# Editing a nanobody against an Ignavibacterium CoA-binding protein

The target is a CoA-binding protein from Ignavibacterium sp., possibly just one domain of it. The site spans helices, strands and loops, with hydrophobic side chains alongside charged ones.

Target sequence: MNSKISIDSFLSKKNIAVVEVSSKGKGFGTAVFSHLKKNEFNVFGVNINGGIYENEKLYKSLTLMPEKIDAVVTVVPSVETEKVITEANELRIKDIWMQ

Starting nanobody: QVQLVESGGGLVQAGGSLRLSCAASGRDGIVLTMGWFRQAPGKEREFVAAIILFISRAYYADSVKGRFTISRDNAKNTVYLQMNSLKPEDTAVYYCAAGPFRPILLLTEGGYDYWGQGTQVTVSS

Modelled complex:
Amino acid sequence: MNSKISIDSFLSKKNIAVVEVSSKGKGFGTAVFSHLKKNEFNVFGVNINGGIYENEKLYKSLTLMPEKIDAVVTVVPSVETEKVITEANELRIKDIWMQ
Amino acid sequence: QVQLVESGGGLVQAGGSLRLSCAASGRDGIVLTMGWFRQAPGKEREFVAAIILFISRAYYADSVKGRFTISRDNAKNTVYLQMNSLKPEDTAVYYCAAGPFRPILLLTEGGYDYWGQGTQVTVSS
């Protein structure tokens, strides 16, 4: 019925970081980013080199993001992913999902 | 794709407890929610519990609220269903399900793309 209010107010206030999002539009992390954005989450993408994807700035780290991040979604550990996970732990972000 | 394997089912007396596990493997599908459904003989499969994996928020059917707890293990891609104060009415095959997060379908089968083969839970009087 009211499908545009698909997530409740609790979820809509959460800031989600996705690691990593490609400026070239490829990869599993980019697909997750796009899916969460489509479902109206506040979503921010990490790319260690920065860049832009679909007019969205990509951030080199969690601390450079314009909002406090509540949860991190990452796809399979890599060197870049490990650095962001360490940063998330230092920021005491407890909700980390690694697929 | 994504494969789901349930374990932990069995026979237990009323008032007892069981813990079901669902291990997810595979890399080619987005999995951001997981849940449990159950089907008793002669009945439609029904929603039991779901969890949003990245924010750790859980939802429960009214019939299990307060007795069952869904949780996840951050390190193992595994979701658990702790079932306490079991009743004969909880007897069913329990299915693990996984999907990409479809908010309006979260409490329905349509919210999930991947399904386990099920594990039998039998609660005796």

Initially, the nanobody's CDR1 lies against target F28, A31 and V32, CDR2 sets F54 among target I16, L36, F41 and V73, and CDR3 reaches target I7, H35 and N39. Each variant is built on, and compared with, the best design so far, called the template. All structures and outcomes here come from computation, not experiment.

## I55V, S56R, R57W and P100V

With I55V, S56R, R57W and P100V, the variant ranks far worse. In the template, S56 hydrogen-bonds to target D95, and R57 pairs with target D8 while resting on F10 and L11. Tryptophan cannot keep that salt bridge, a plausible cost, but the variant has no reliable pose to inspect.

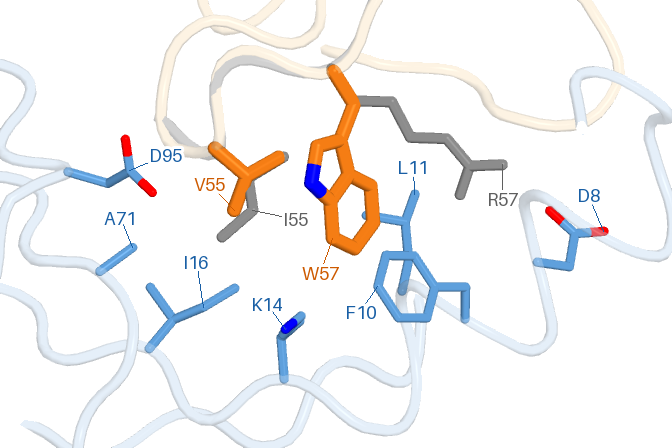
R57W and I55V near target D8, F10, L11 and K14, with old side chains gray, new ones orange and target residues blue. The close-ups each come from a single predicted structure, whose polar contacts are dashed; the discussion ignores those that don't recur across predictions.

## R27A, L53I and F101D

Together, R27A, L53I and F101D are expected to reduce affinity sharply. The original residues touch target V76, W97, and I7 and F41, respectively. No convincing complex emerges, though putting aspartate against the hydrophobic I7 and F41 looks especially costly.

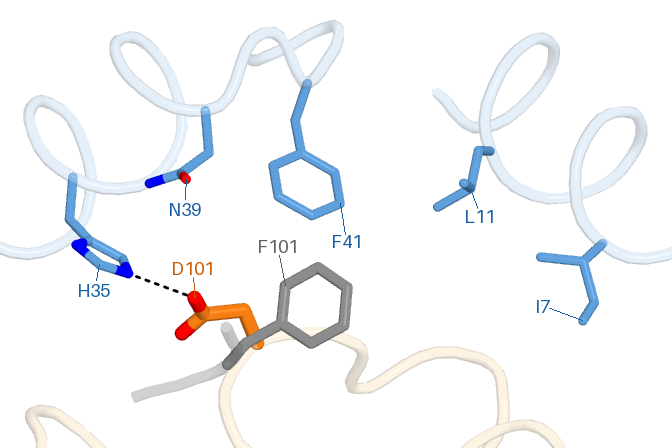
F101D beside target I7, L11, H35 and F41.

## I30M, L32F and L53R

The I30M, L32F and L53R variant ranks much worse. Template I30 and L32 fit against the target's helical surface from F28 to L36, while L53 leans on target W97. Altered shape, bulk or charge could each spoil this packing, and the new placement is uncertain.

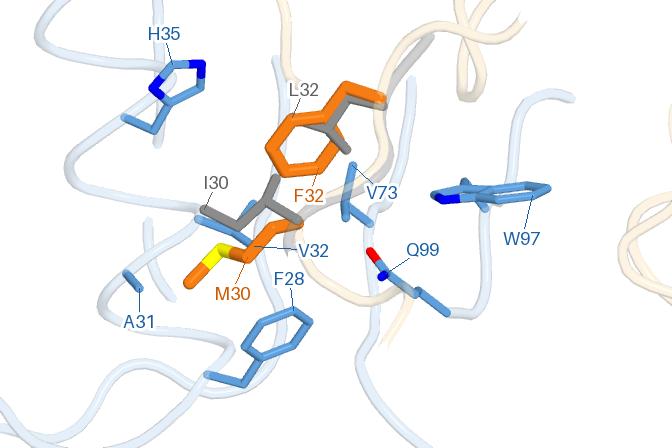
I30M and L32F, overlaid on the template's pose, near target F28, A31, V32 and H35.

## I55P, S56P, I104R and L105K

Combining I55P, S56P, I104R and L105K ranks far worse. Binder I104 and L105 contribute little contact, so suspicion falls on CDR2, where I55 meets target K14 and S56 bonds to target D95. Consecutive prolines remove the hydroxyl and may distort the loop, though no dependable structure confirms this.

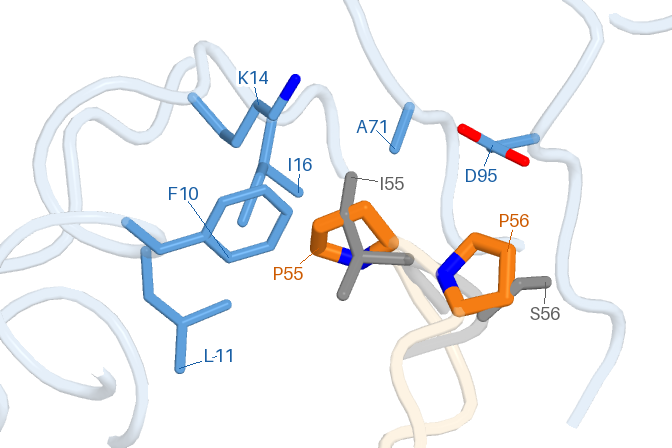
I55P and S56P near target K14 and D95.

## L53N, S56N, R57V and P100Y

A large drop in affinity is predicted for L53N, S56N, R57V and P100Y. Asparagine is a polar substitute for the leucine on target W97, valine cannot pair with target D8, and tyrosine is much larger than the proline on target H35. Without a settled pose, these remain possibilities.

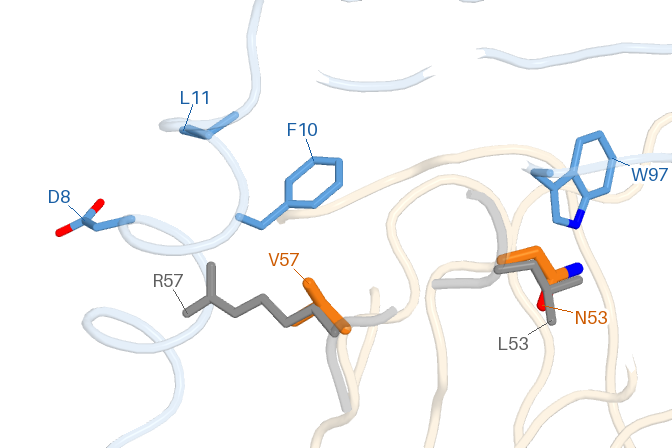
R57V and L53N with target D8, F10, L11 and W97.

## V31L, I52L, S56D and F101R

The variant carrying V31L, I52L, S56D and F101R ranks far worse and cannot be placed confidently. The leucines are conservative edits. Likelier culprits are aspartate facing the like-charged target D95 and arginine replacing the ring on target I7 and F41.

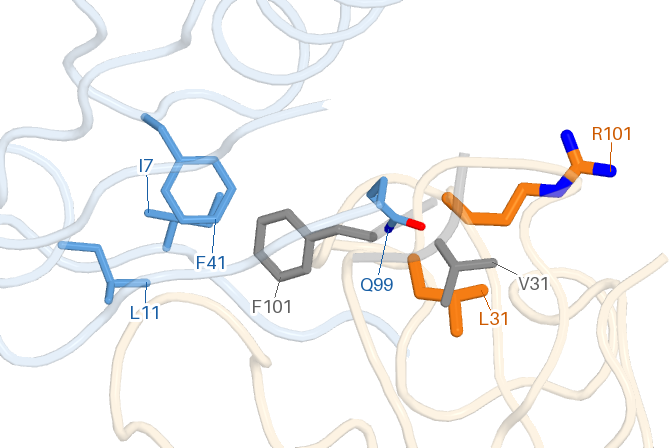
F101R and V31L with target I7, L11, F41 and Q99.

## G29S, F54Y and P100L

G29S, F54Y and P100L are expected to reduce affinity greatly. The hydrophobic pocket around binder F54 may not accept a hydroxyl. Replacing glycine and proline could also disturb their backbone bonds to target Q99 and H35. No trustworthy pose distinguishes these explanations.

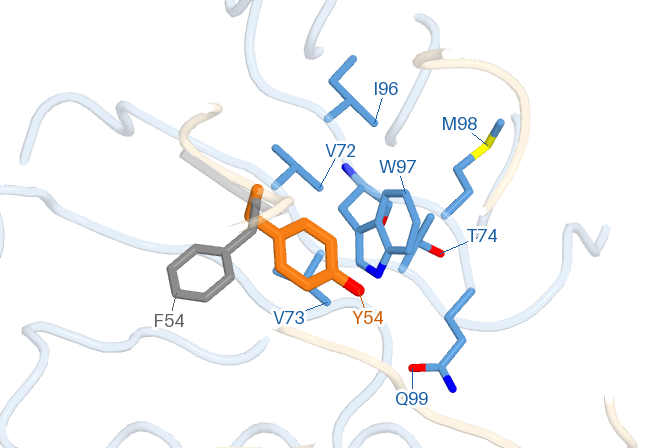
F54Y, overlaid on the template's pose, near target V73, I96 and W97.

## T33E, P103K and I104R

With T33E, P103K and I104R, the variant ranks better and becomes the template. Where P103 rested on target I7 and N39, K103 makes a backbone hydrogen bond to N39 and a salt bridge with target E40. Binder E33 and R104 make no lasting contact, so this charge pairing is the likeliest explanation, although it is not isolated.

Elsewhere, binder F54 gains target W97, F101 trades target I7 for L11 and N39, and R27 leaves target V76.

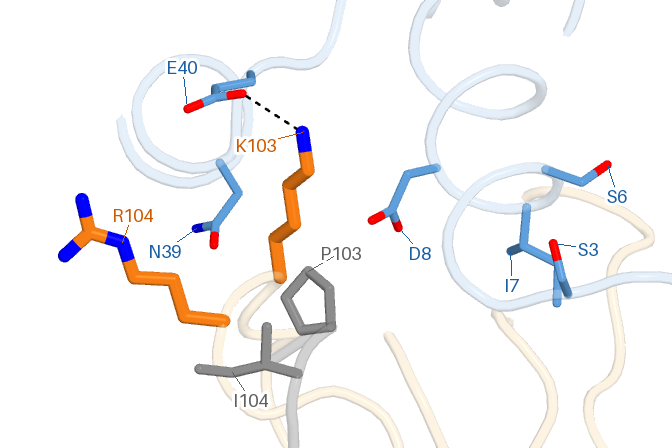
P103K and I104R near target S6, I7, N39 and E40.

## G29R, Y59E and K103G

Adding G29R, Y59E and K103G gives a much worse ranking. Glycine cannot bridge to target E40, glutamate replaces a ring lying on target I7, and arginine adds bulk near target F28 and Q99. Any could matter, and the binding geometry is unresolved.

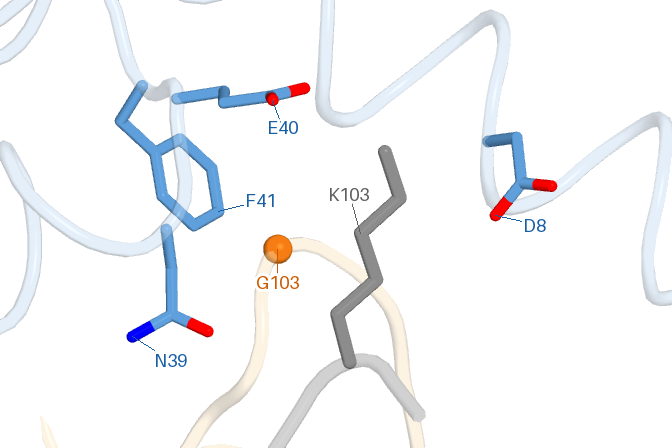
K103G beside target N39 and E40.

## R57K, K103P and L105R

The R57K, K103P and L105R variant ranks worse. K57 touches target F10, as arginine does in this template, and R105 makes no stable contact. P103 rests on target N39 but forfeits the hydrogen bond and the salt bridge to target E40, which probably contributes. Binder F54 and N74 also lose target W97, while R72 gains it.

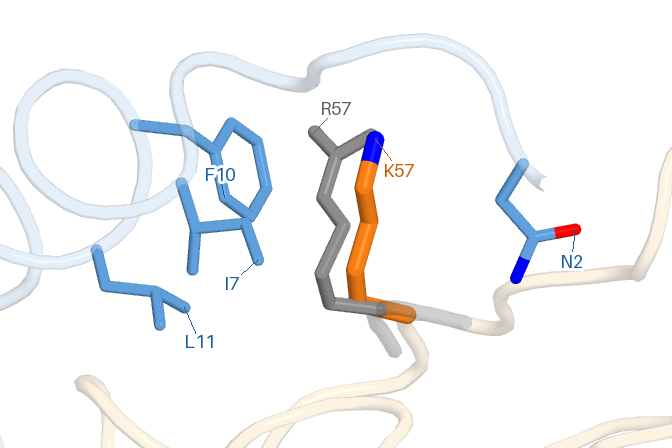
R57K near target I7, F10 and L11.

## S56P, A58T, P100G and L105Y

S56P, A58T, P100G and L105Y are expected to reduce affinity. P56 still touches target D95 but no longer hydrogen-bonds to it, and framework R72 and N74 lose their hold on target D95, I96 and W97. G100 keeps the backbone bond to target H35 without proline's packing. New contacts from binder I30 and I55 apparently do not compensate.

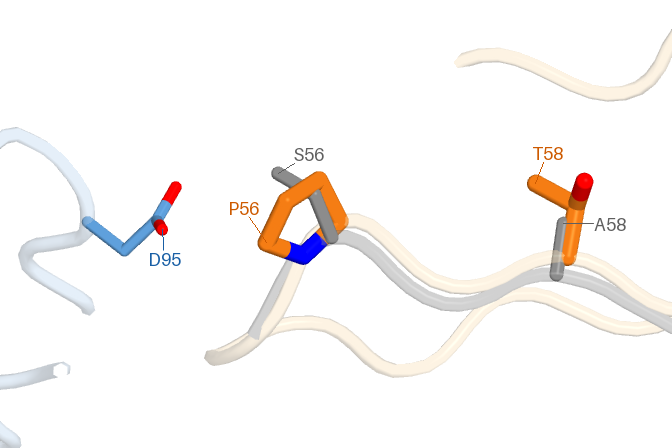
S56P and A58T with target D95.

## V31I, I52V, A58T and L107P

V31I, I52V, A58T and L107P are expected to enhance affinity, and all pass into the template. Their own contacts do not explain why: I31 keeps the backbone bonds to target W97 and Q99, V52 stays on target L11, and T58 and P107 have no persistent partner. The benefit may be indirect, since binder Y59 now hydrogen-bonds to target D8, and F101 regains target I7 while leaving N39.

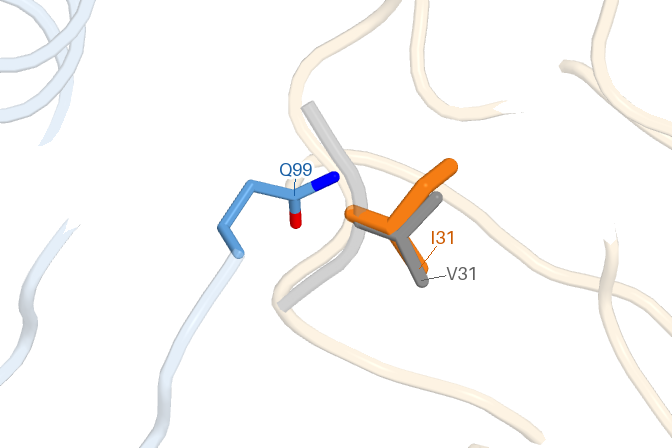
V31I beside target Q99.

## G29S, I31V, R57K and R104E

The variant with G29S, I31V, R57K and R104E ranks far worse. The CDR1 backbone bonds survive. In this template, however, R57 reaches target D8, F10 and L11, whereas lysine keeps only F10, and binder Y59 also loses D8. E104 gives up a backbone bond to target S6. A loosened grip on this stretch may account for the decline.

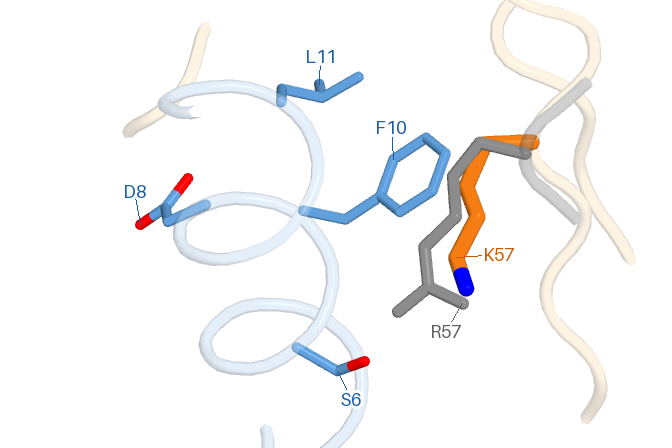
R57K with target S6, D8, F10 and L11.

## R27N, L53V and F101L

Introducing R27N, L53V and F101L ranks worse. N27 loses target Q99, while V53 retains target W97. L101 holds target H35 and F41 but not I7 or L11, suggesting that leucine is too small to span the patch. Binder F54 also slips from target L36 and F41, and S56 loses its bond to target D95.

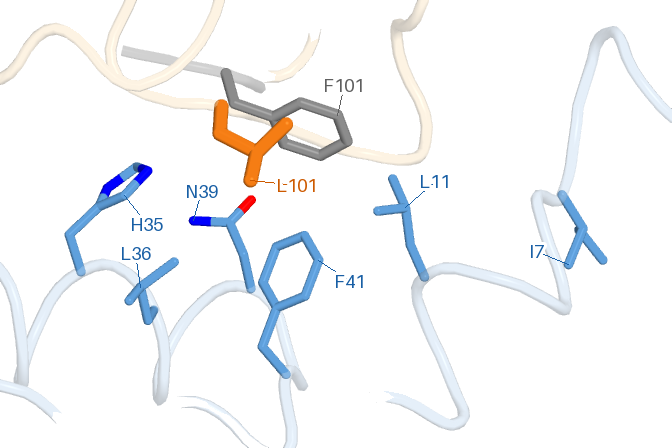
F101L among target I7, L11, H35 and F41.

## I55R, S56D and R104G

Predicted affinity falls steeply with I55R, S56D and R104G. Template I55 lies against target K14, D70 and D95. Arginine may fit poorly there, aspartate may repel D95, and glycine may loosen the backbone bonded to target S6. The modelled complex is too uncertain to say which.

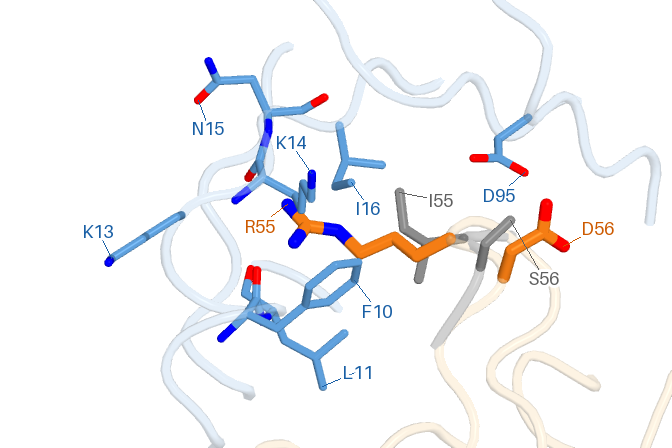
I55R and S56D, overlaid on the template's pose, near target K14, I16 and D95.

## E33T, I55V and K103P

The E33T, I55V and K103P variant ranks far worse. The shorter V55 touches target L11 and K14 but loses D70 and D95. P103 again sacrifices the salt bridge to target E40, consistent with a role for lysine. Binder position 33 has no regular contact either way, so its part is unclear.

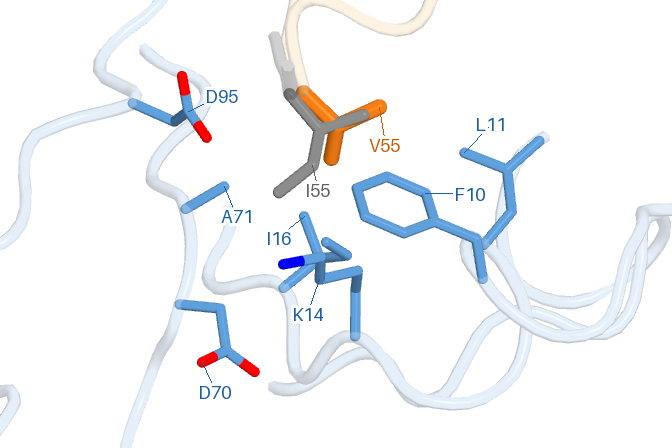
I55V near target L11, K14, D70 and D95.

## The resulting design

The best design carries V31I, T33E, I52V, A58T, P103K, I104R and L107P. It ranks far better than the start, with a confidently predicted interface.

Final sequence: QVQLVESGGGLVQAGGSLRLSCAASGRDGIILEMGWFRQAPGKEREFVAAIVLFISRTYYADSVKGRFTISRDNAKNTVYLQMNSLKPEDTAVYYCAAGPFRKRLLPTEGGYDYWGQGTQVTVSS

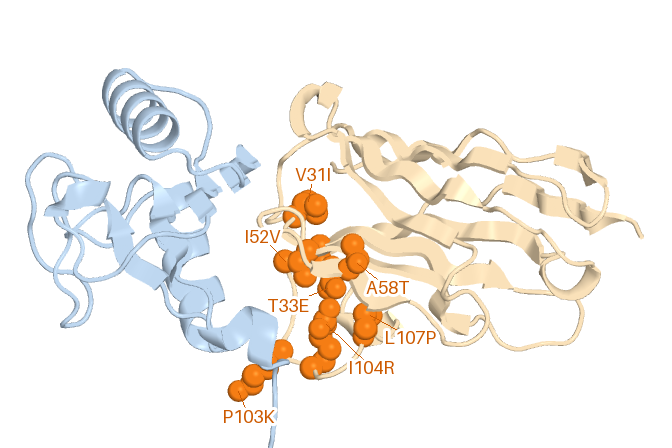
The whole complex, with the target pale blue, the binder pale orange and side chains that differ from the start as orange spheres.

## What this target wants

Because edits always came in groups, preferences at single positions are inferences. The predictions favor a hydrophobic center: binder F54 in the pocket of target I16, L36, F41, V73 and W97, and binder F101 across target I7, L11 and F41. The binder's aliphatic I30, L32, L53 and I55 pack around them, with P100 on target H35 and the CDR1 backbone bonded to target W97 and Q99.

At the rim, they favor matched polar partners: binder K103 for target E40, R57 and Y59 for target D8, and S56 and framework R72 for target D95. They disfavor variants that put charge at binder positions 53 or 101, alter either phenylalanine, replace the serine at 56, or give up arginine at 57 or lysine at 103.